Researcher: The site on this Ycf34 family protein from Synechococcus combines strands rich in hydrophobic residues with a helix bearing both positive and negative charges. How can a nanobody cover the greasy surface while satisfying the polar groups?

The target sequence is: MCICLDCSWIQRCTAYHRVEKEHGVPHLNQNPDFIPLNPQIHICVQEVENSWGVEWDVRGCNSFQAK

The starting nanobody is: EVQLVESGGGVVQPGGSLRLSCAASGFTFEDSLLHWVRQAPGKGPEWVSSIFPYGSFILYADSVKGRFTISRDNSKNTLYLQMNSLRPEDTALYYCARTSHDHGDGGRAYLDGPYSSQGTLVTVSS

This is the structural model for those sequences.
Amino acid sequence: MCICLDCSWIQRCTAYHRVEKEHGVPHLNQNPDFIPLNPQIHICVQEVENSWGVEWDVRGCNSFQAK
Amino acid sequence: EVQLVESGGGVVQPGGSLRLSCAASGFTFEDSLLHWVRQAPGKGPEWVSSIFPYGSFILYADSVKGRFTISRDNSKNTLYLQMNSLRPEDTALYYCARTSHDHGDGGRAYLDGPYSSQGTLVTVSS
């Protein structure tokens, strides 16, 4: 869902680190040091049973590099 | 107890403006990531905008960029949405929300707000 999963910067990327924080999941790296250029961050909401689930999604990024 | 109460909706003509308010209580408002979300009749939920703690970062859905402005007043525990250049497709029930992380352990993130309040209805029609 997030292009960062396919990005070679994922372990160093400050944008992906923020995505991890907002999803409440463990960080790949506690000290990311790469600041990406123009990450296109979108927040998606979906109805899940009797609640609204959230997903943070990076749909584009000028620093994207395929693994 | 977390409470988020929306107001300011109404009926407006295309091209008009409305300002929505969200009164919040039961949590530390200034440290919270806050959202506006909406649901049009017969459609699924749609994210509109988010504002980070202390207003440090702001995000908008592409469909509202340049027309809507999110803001917060931490002294009044109130979140705002200024909606300009309204279009019929903006017609929806609007909710304010915060991300719930109460469960810890990397659990799924959910919104507090929707379905815990009535929301505020915005109708844009000629």

Modeller: Each step changes the working design, the best so far, and is judged against it. All structures and binding outcomes here are computed, not measured. Numbering runs sequentially along each chain, without an antibody scheme.

Researcher: What do G104I and P114A do together?

Modeller: Predicted binding stays about level. The binder's Ile104 only grazes target Gly24, where glycine had no steady contact, and Ala114 rests on target Trp52 as proline did. Other contacts come and go, and neither change is kept.

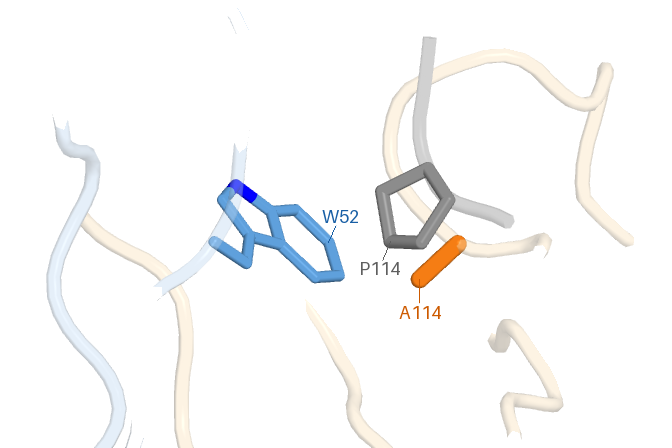
P114A is shown beside target Trp52, with the old side chain gray, the new one orange and the target blue. In every panel, a dashed line is a polar contact in that particular model; some don't hold up in repeat predictions, and the text doesn't count them.

Researcher: And S100K?

Modeller: It makes no real difference in silico. Neither serine nor lysine holds a steady contact with the target, and the starting design stays.

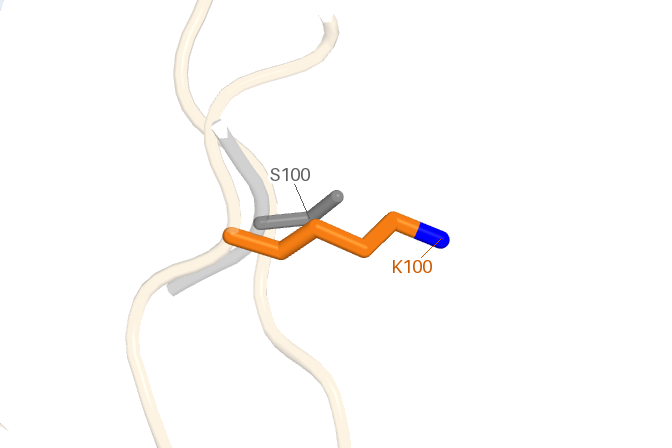
S100K is shown with no target residue close enough to draw.

Researcher: What about A109I?

Modeller: The variant is a comparable predicted binder and is set aside. Isoleucine preserves alanine's backbone hydrogen bond with target Val54 and adds packing against target Glu22, His23 and Val54. The binder's His101 loses its bond to target Glu22, which may offset that gain.

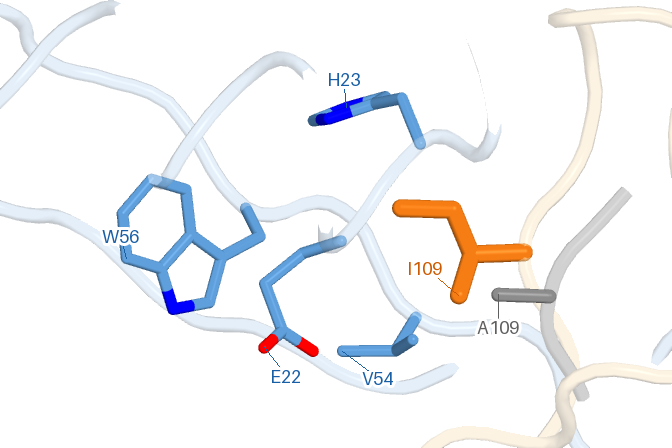
A109I is shown with target Glu22, His23, Val54 and Trp56.

Researcher: Suppose S100K comes with G107R.

Modeller: Predicted binding is essentially unchanged, so neither is kept. The binder's Lys100 still finds no partner, while Arg107 skims target His23 and Val25 much as glycine skimmed His23 and Gly24.

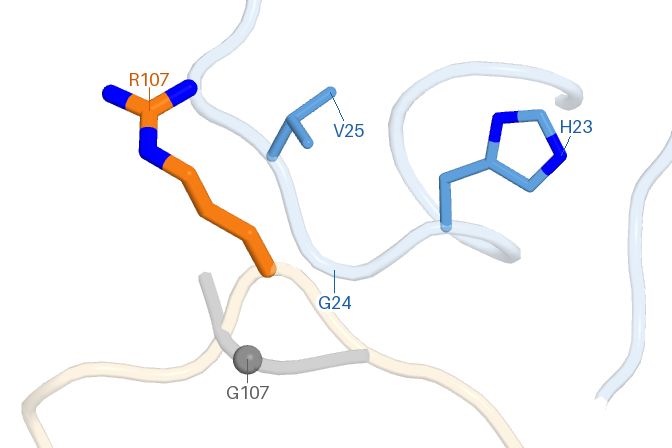
G107R is shown near target His23, Gly24 and Val25.

Researcher: How do H35V and F52D fare?

Modeller: They match the working design in silico and are not adopted. Binder position 35 loses a faint contact with target Ile43. Phenylalanine at 52 lay against target Arg18 and Trp56, whereas aspartate just reaches Arg18, forming no salt bridge despite its opposite charge.

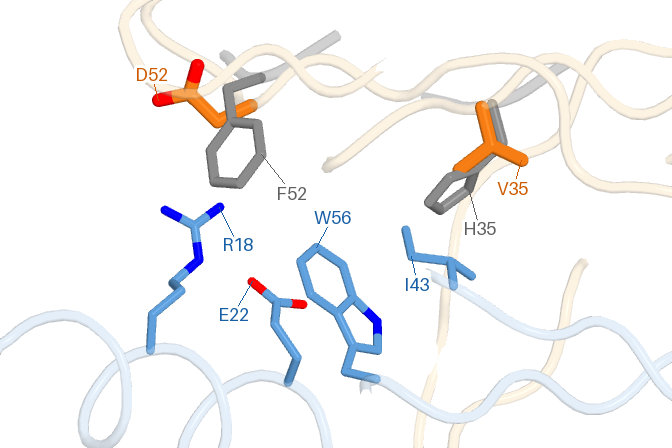
F52D and H35V are shown with target Arg18, Glu22, Ile43 and Trp56.

Researcher: What follows from A109Y with Y115I?

Modeller: This is neither a better nor a poorer predicted binder, and the starting design stands. The binder's Tyr109 keeps the backbone bond with target Val54, touches Glu22 and hydrogen-bonds to the Lys21 backbone. Isoleucine at 115 meets only target Ser51, giving up tyrosine's contacts with Glu47, Asn50 and Trp52. Gains and losses may cancel.

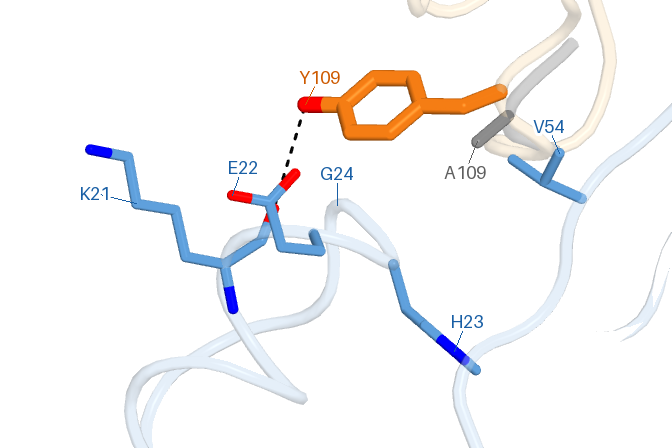
A109Y is shown with target Lys21, Glu22, His23, Gly24 and Val54.

Researcher: And L33E?

Modeller: It is predicted to improve binding and enters the working design. Leucine lay against target Trp56, while glutamate forms a salt bridge with Arg18 on the target helix. That pairing probably outweighs repulsion from nearby target Glu22. The binder's Arg108 and Ala109 also gain hydrogen bonds to the target backbone, at Val54 and Glu22 respectively.

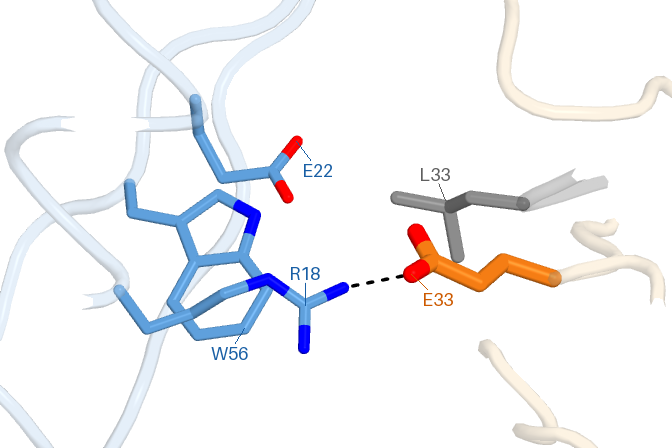
L33E is shown with target Arg18, Glu22 and Trp56.

Researcher: What does F57I do?

Modeller: Predicted binding hardly moves. Neither side chain engages the target steadily, and the working design retains Phe57.

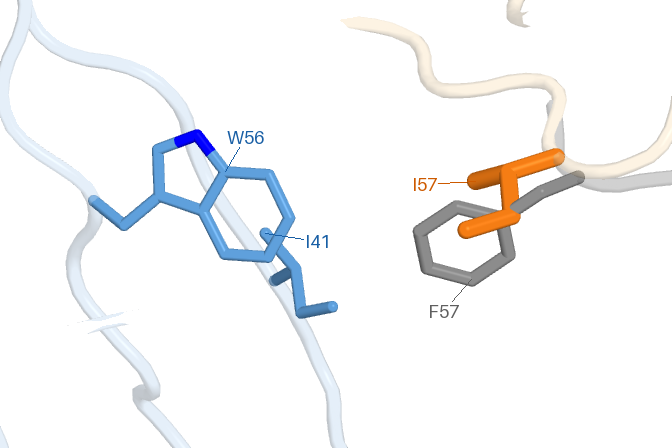
F57I is shown near target Ile41 and Trp56.

Researcher: What about S50K with L111E?

Modeller: The pair underperforms severely in silico and is dropped. The binder's Ser50 only brushed target Ile43, but Leu111 nestled against target Val45, Trp52 and Val54, with a backbone bond to Trp52. The variant cannot be placed reliably, so its contacts are unknown. Burying a charge in that hydrophobic patch is a plausible cost, though the lysine may contribute.

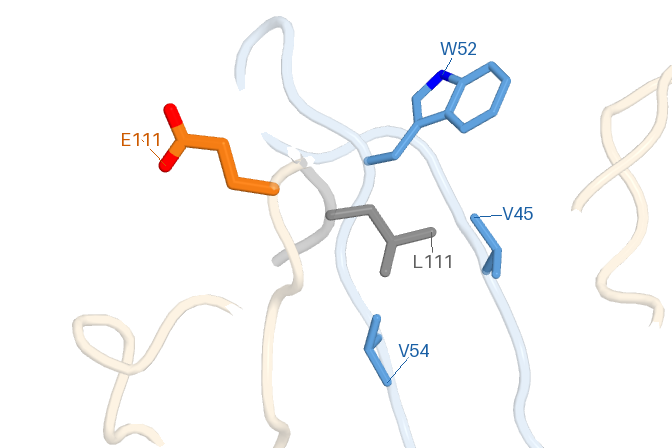
L111E is laid onto the earlier design's pose, beside target Val45, Trp52 and Val54.

Researcher: How about F57L with Y115I?

Modeller: This gives a better predicted binder, and both changes carry forward. The binder's Leu57 lightly touches target Ile41 and Trp56, where phenylalanine had no steady contact. Its Ile115 keeps the contacts tyrosine had in this design, with target Ser51 and Trp52, and adds Asn50. A closer fit may explain the gain, but neither change is isolated.

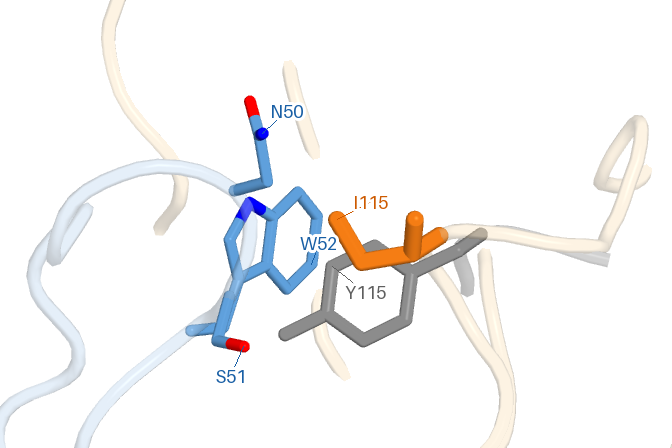
Y115I is shown with target Asn50, Ser51 and Trp52.

Researcher: What happens with G107Y and A109I?

Modeller: Together they are predicted to impair binding and are discarded. The binder's Tyr107 has no steady partner, losing glycine's light contacts with target Lys21 and Gly24. Its Ile109 keeps the backbone bond with target Val54 but loses the one with Glu22, and its Arg108 no longer bonds to Val54. Those missing hydrogen bonds may be the cost.

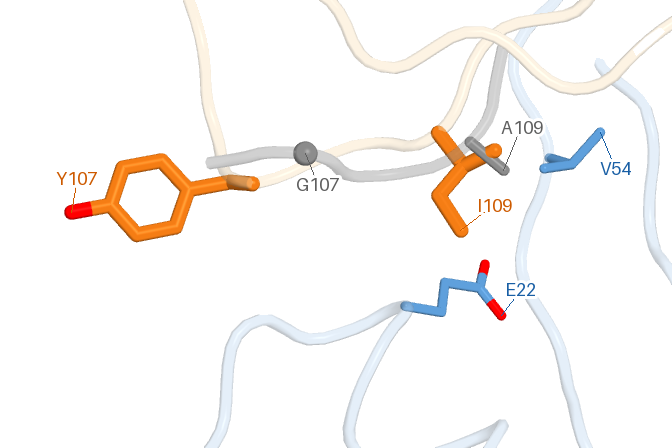
A109I and G107Y are shown with target Glu22 and Val54.

Researcher: And A109I with Y110L?

Modeller: That variant is a poorer predicted binder, so the working design stays. The binder's Ile109 reaches target His23 but again lacks the backbone bond with Glu22. Leucine at 110 retains only target Ser51 from tyrosine's contacts with Val48, Ser51 and Gly53. The salt bridge from binder Glu33 to target Arg18 also disappears, which may matter.

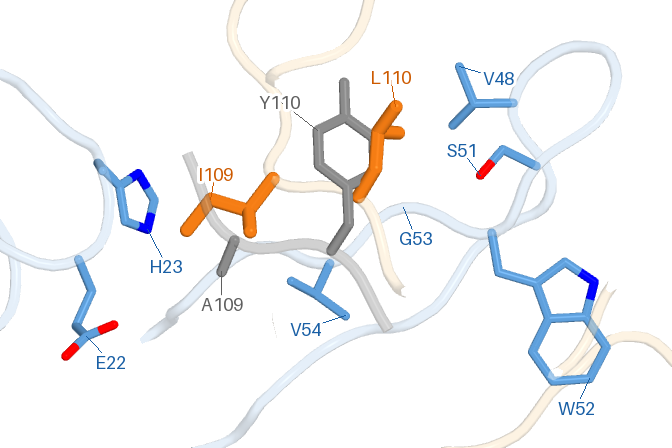
A109I and Y110L are shown with target Glu22, His23, Val48 and Ser51 through Val54.

Researcher: What about G107Y with Y110L?

Modeller: This pair outperforms the working design in silico, and both are adopted. Where glycine made only glancing contact, the binder's Tyr107 now lies against target His23, Val25 and Glu55, spanning helix, loop and strand. Its Leu110 touches just target Val48. The ring's added surface plausibly helps, though neither change is tested alone. Each fared worse alongside A109I, which casts suspicion on that isoleucine.

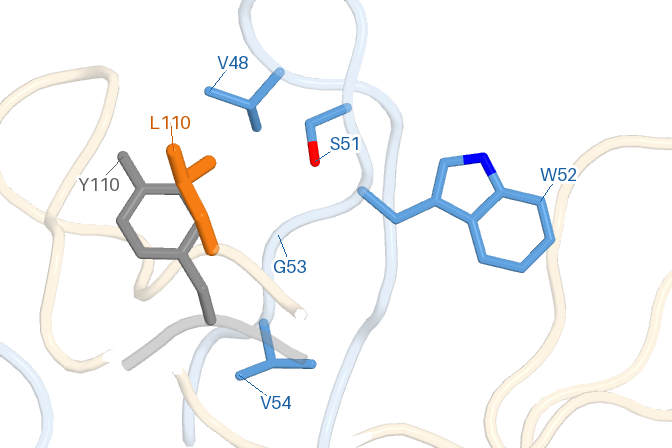
Y110L is shown with target Val48, Ser51, Trp52, Gly53 and Val54.

Researcher: How do R108H and A109M fare?

Modeller: They are predicted to impair binding greatly and are rejected. The binder's Arg108 by now forms a salt bridge with target Glu55, which histidine trades for a hydrogen bond to Gln46. Methionine at 109 keeps the backbone bond with target Val54 and meets His23, but binder Glu33 and His103 lose their links to the helix. Lost charge, added bulk or both could be responsible.

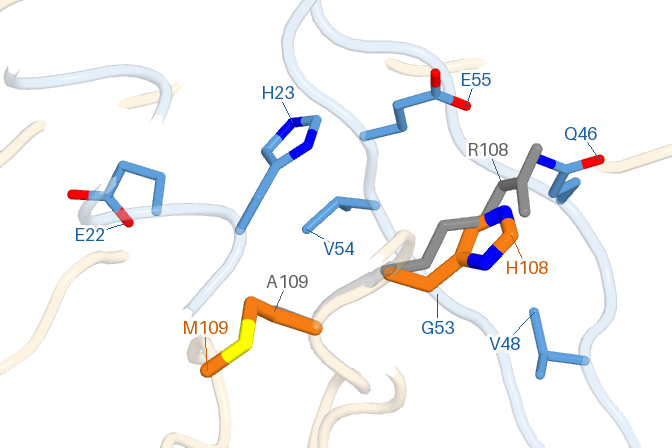
R108H and A109M are shown with target Glu22, His23, Gln46, Val48, Gly53, Val54 and Glu55.

Researcher: And A109I alone, on this working design?

Modeller: It yields a far poorer predicted binder, so alanine stays. The backbone bond with target Val54 survives, and isoleucine adds packing against Glu22 and Val54, but binder His103 loses its hold on target Glu22 and His23. The same change was neutral in the starting design, so the remodelled binder loop may have less room for bulk.

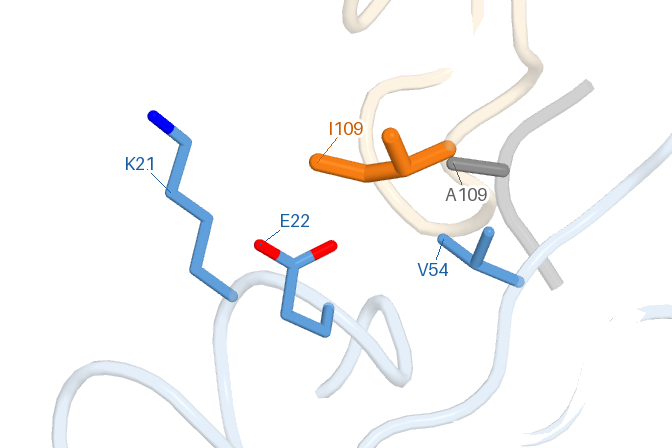
A109I is shown with target Lys21, Glu22 and Val54.

Researcher: What does L111V do?

Modeller: It underperforms by a wide margin in silico and is not kept. Leucine lay against target Trp52 and Val54 and bonded to the Trp52 backbone, while valine merely brushes Ser51. That bond passes to binder Leu110, and binder His103 leaves the helix. The shorter, beta-branched side chain seems to let the loop slip along the strand.

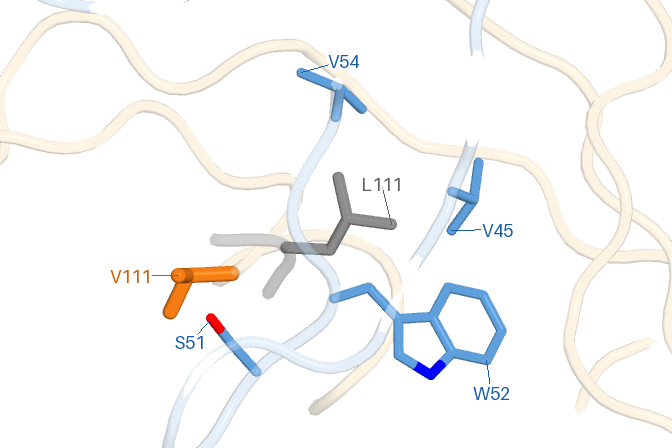
L111V is shown with target Val45, Ser51, Trp52 and Val54.

Researcher: Which design comes out best overall?

Modeller: The one carrying L33E, F57L, G107Y, Y110L and Y115I. It is a far better predicted binder than the start, with moderate confidence in its modelled interface.

Its sequence is: EVQLVESGGGVVQPGGSLRLSCAASGFTFEDSELHWVRQAPGKGPEWVSSIFPYGSLILYADSVKGRFTISRDNSKNTLYLQMNSLRPEDTALYYCARTSHDHGDGYRALLDGPISSQGTLVTVSS

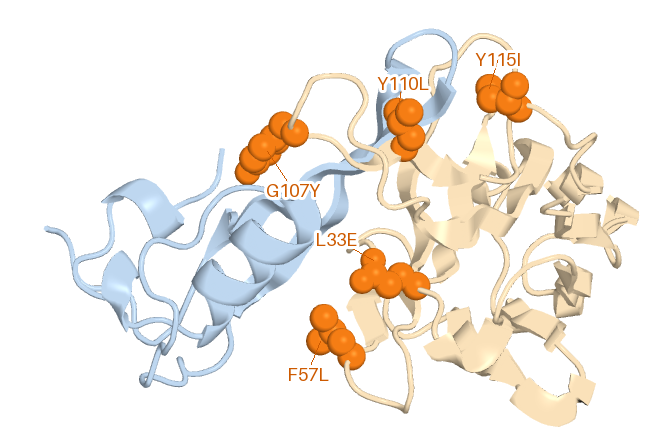
The final complex shows the target in pale blue and the binder in pale orange, with changed side chains as orange spheres.

Researcher: What does this target want from a binder?

Modeller: The predictions favor hydrophobic cover over the strands. The binder's Val37, Pro45, Tyr95, Leu111 and Pro114 gather around target Trp52. Its Trp47 and Leu59 cover the strand around target Ile43, while its Phe52 and Leu57 meet target Trp56. Backbone hydrogen bonds from binder positions 109 and 111 align the long loop with target Val54 and Trp52.

Around that core, they favor glutamate at binder position 33 facing target Arg18, and probably arginine at 108 facing target Glu55. On the binder, Tyr107 with Leu110 and Leu57 with Ile115 are supported as pairs. The changes tried at 35, 52, 100, 104 and 114 bring no evident gain.

Binder position 111 appears to need leucine's reach, so the predictions argue against shortening it and probably against charging it. Position 109 is best left small once its surroundings change, since extra contacts there can come at the expense of the binder's hold on the target helix.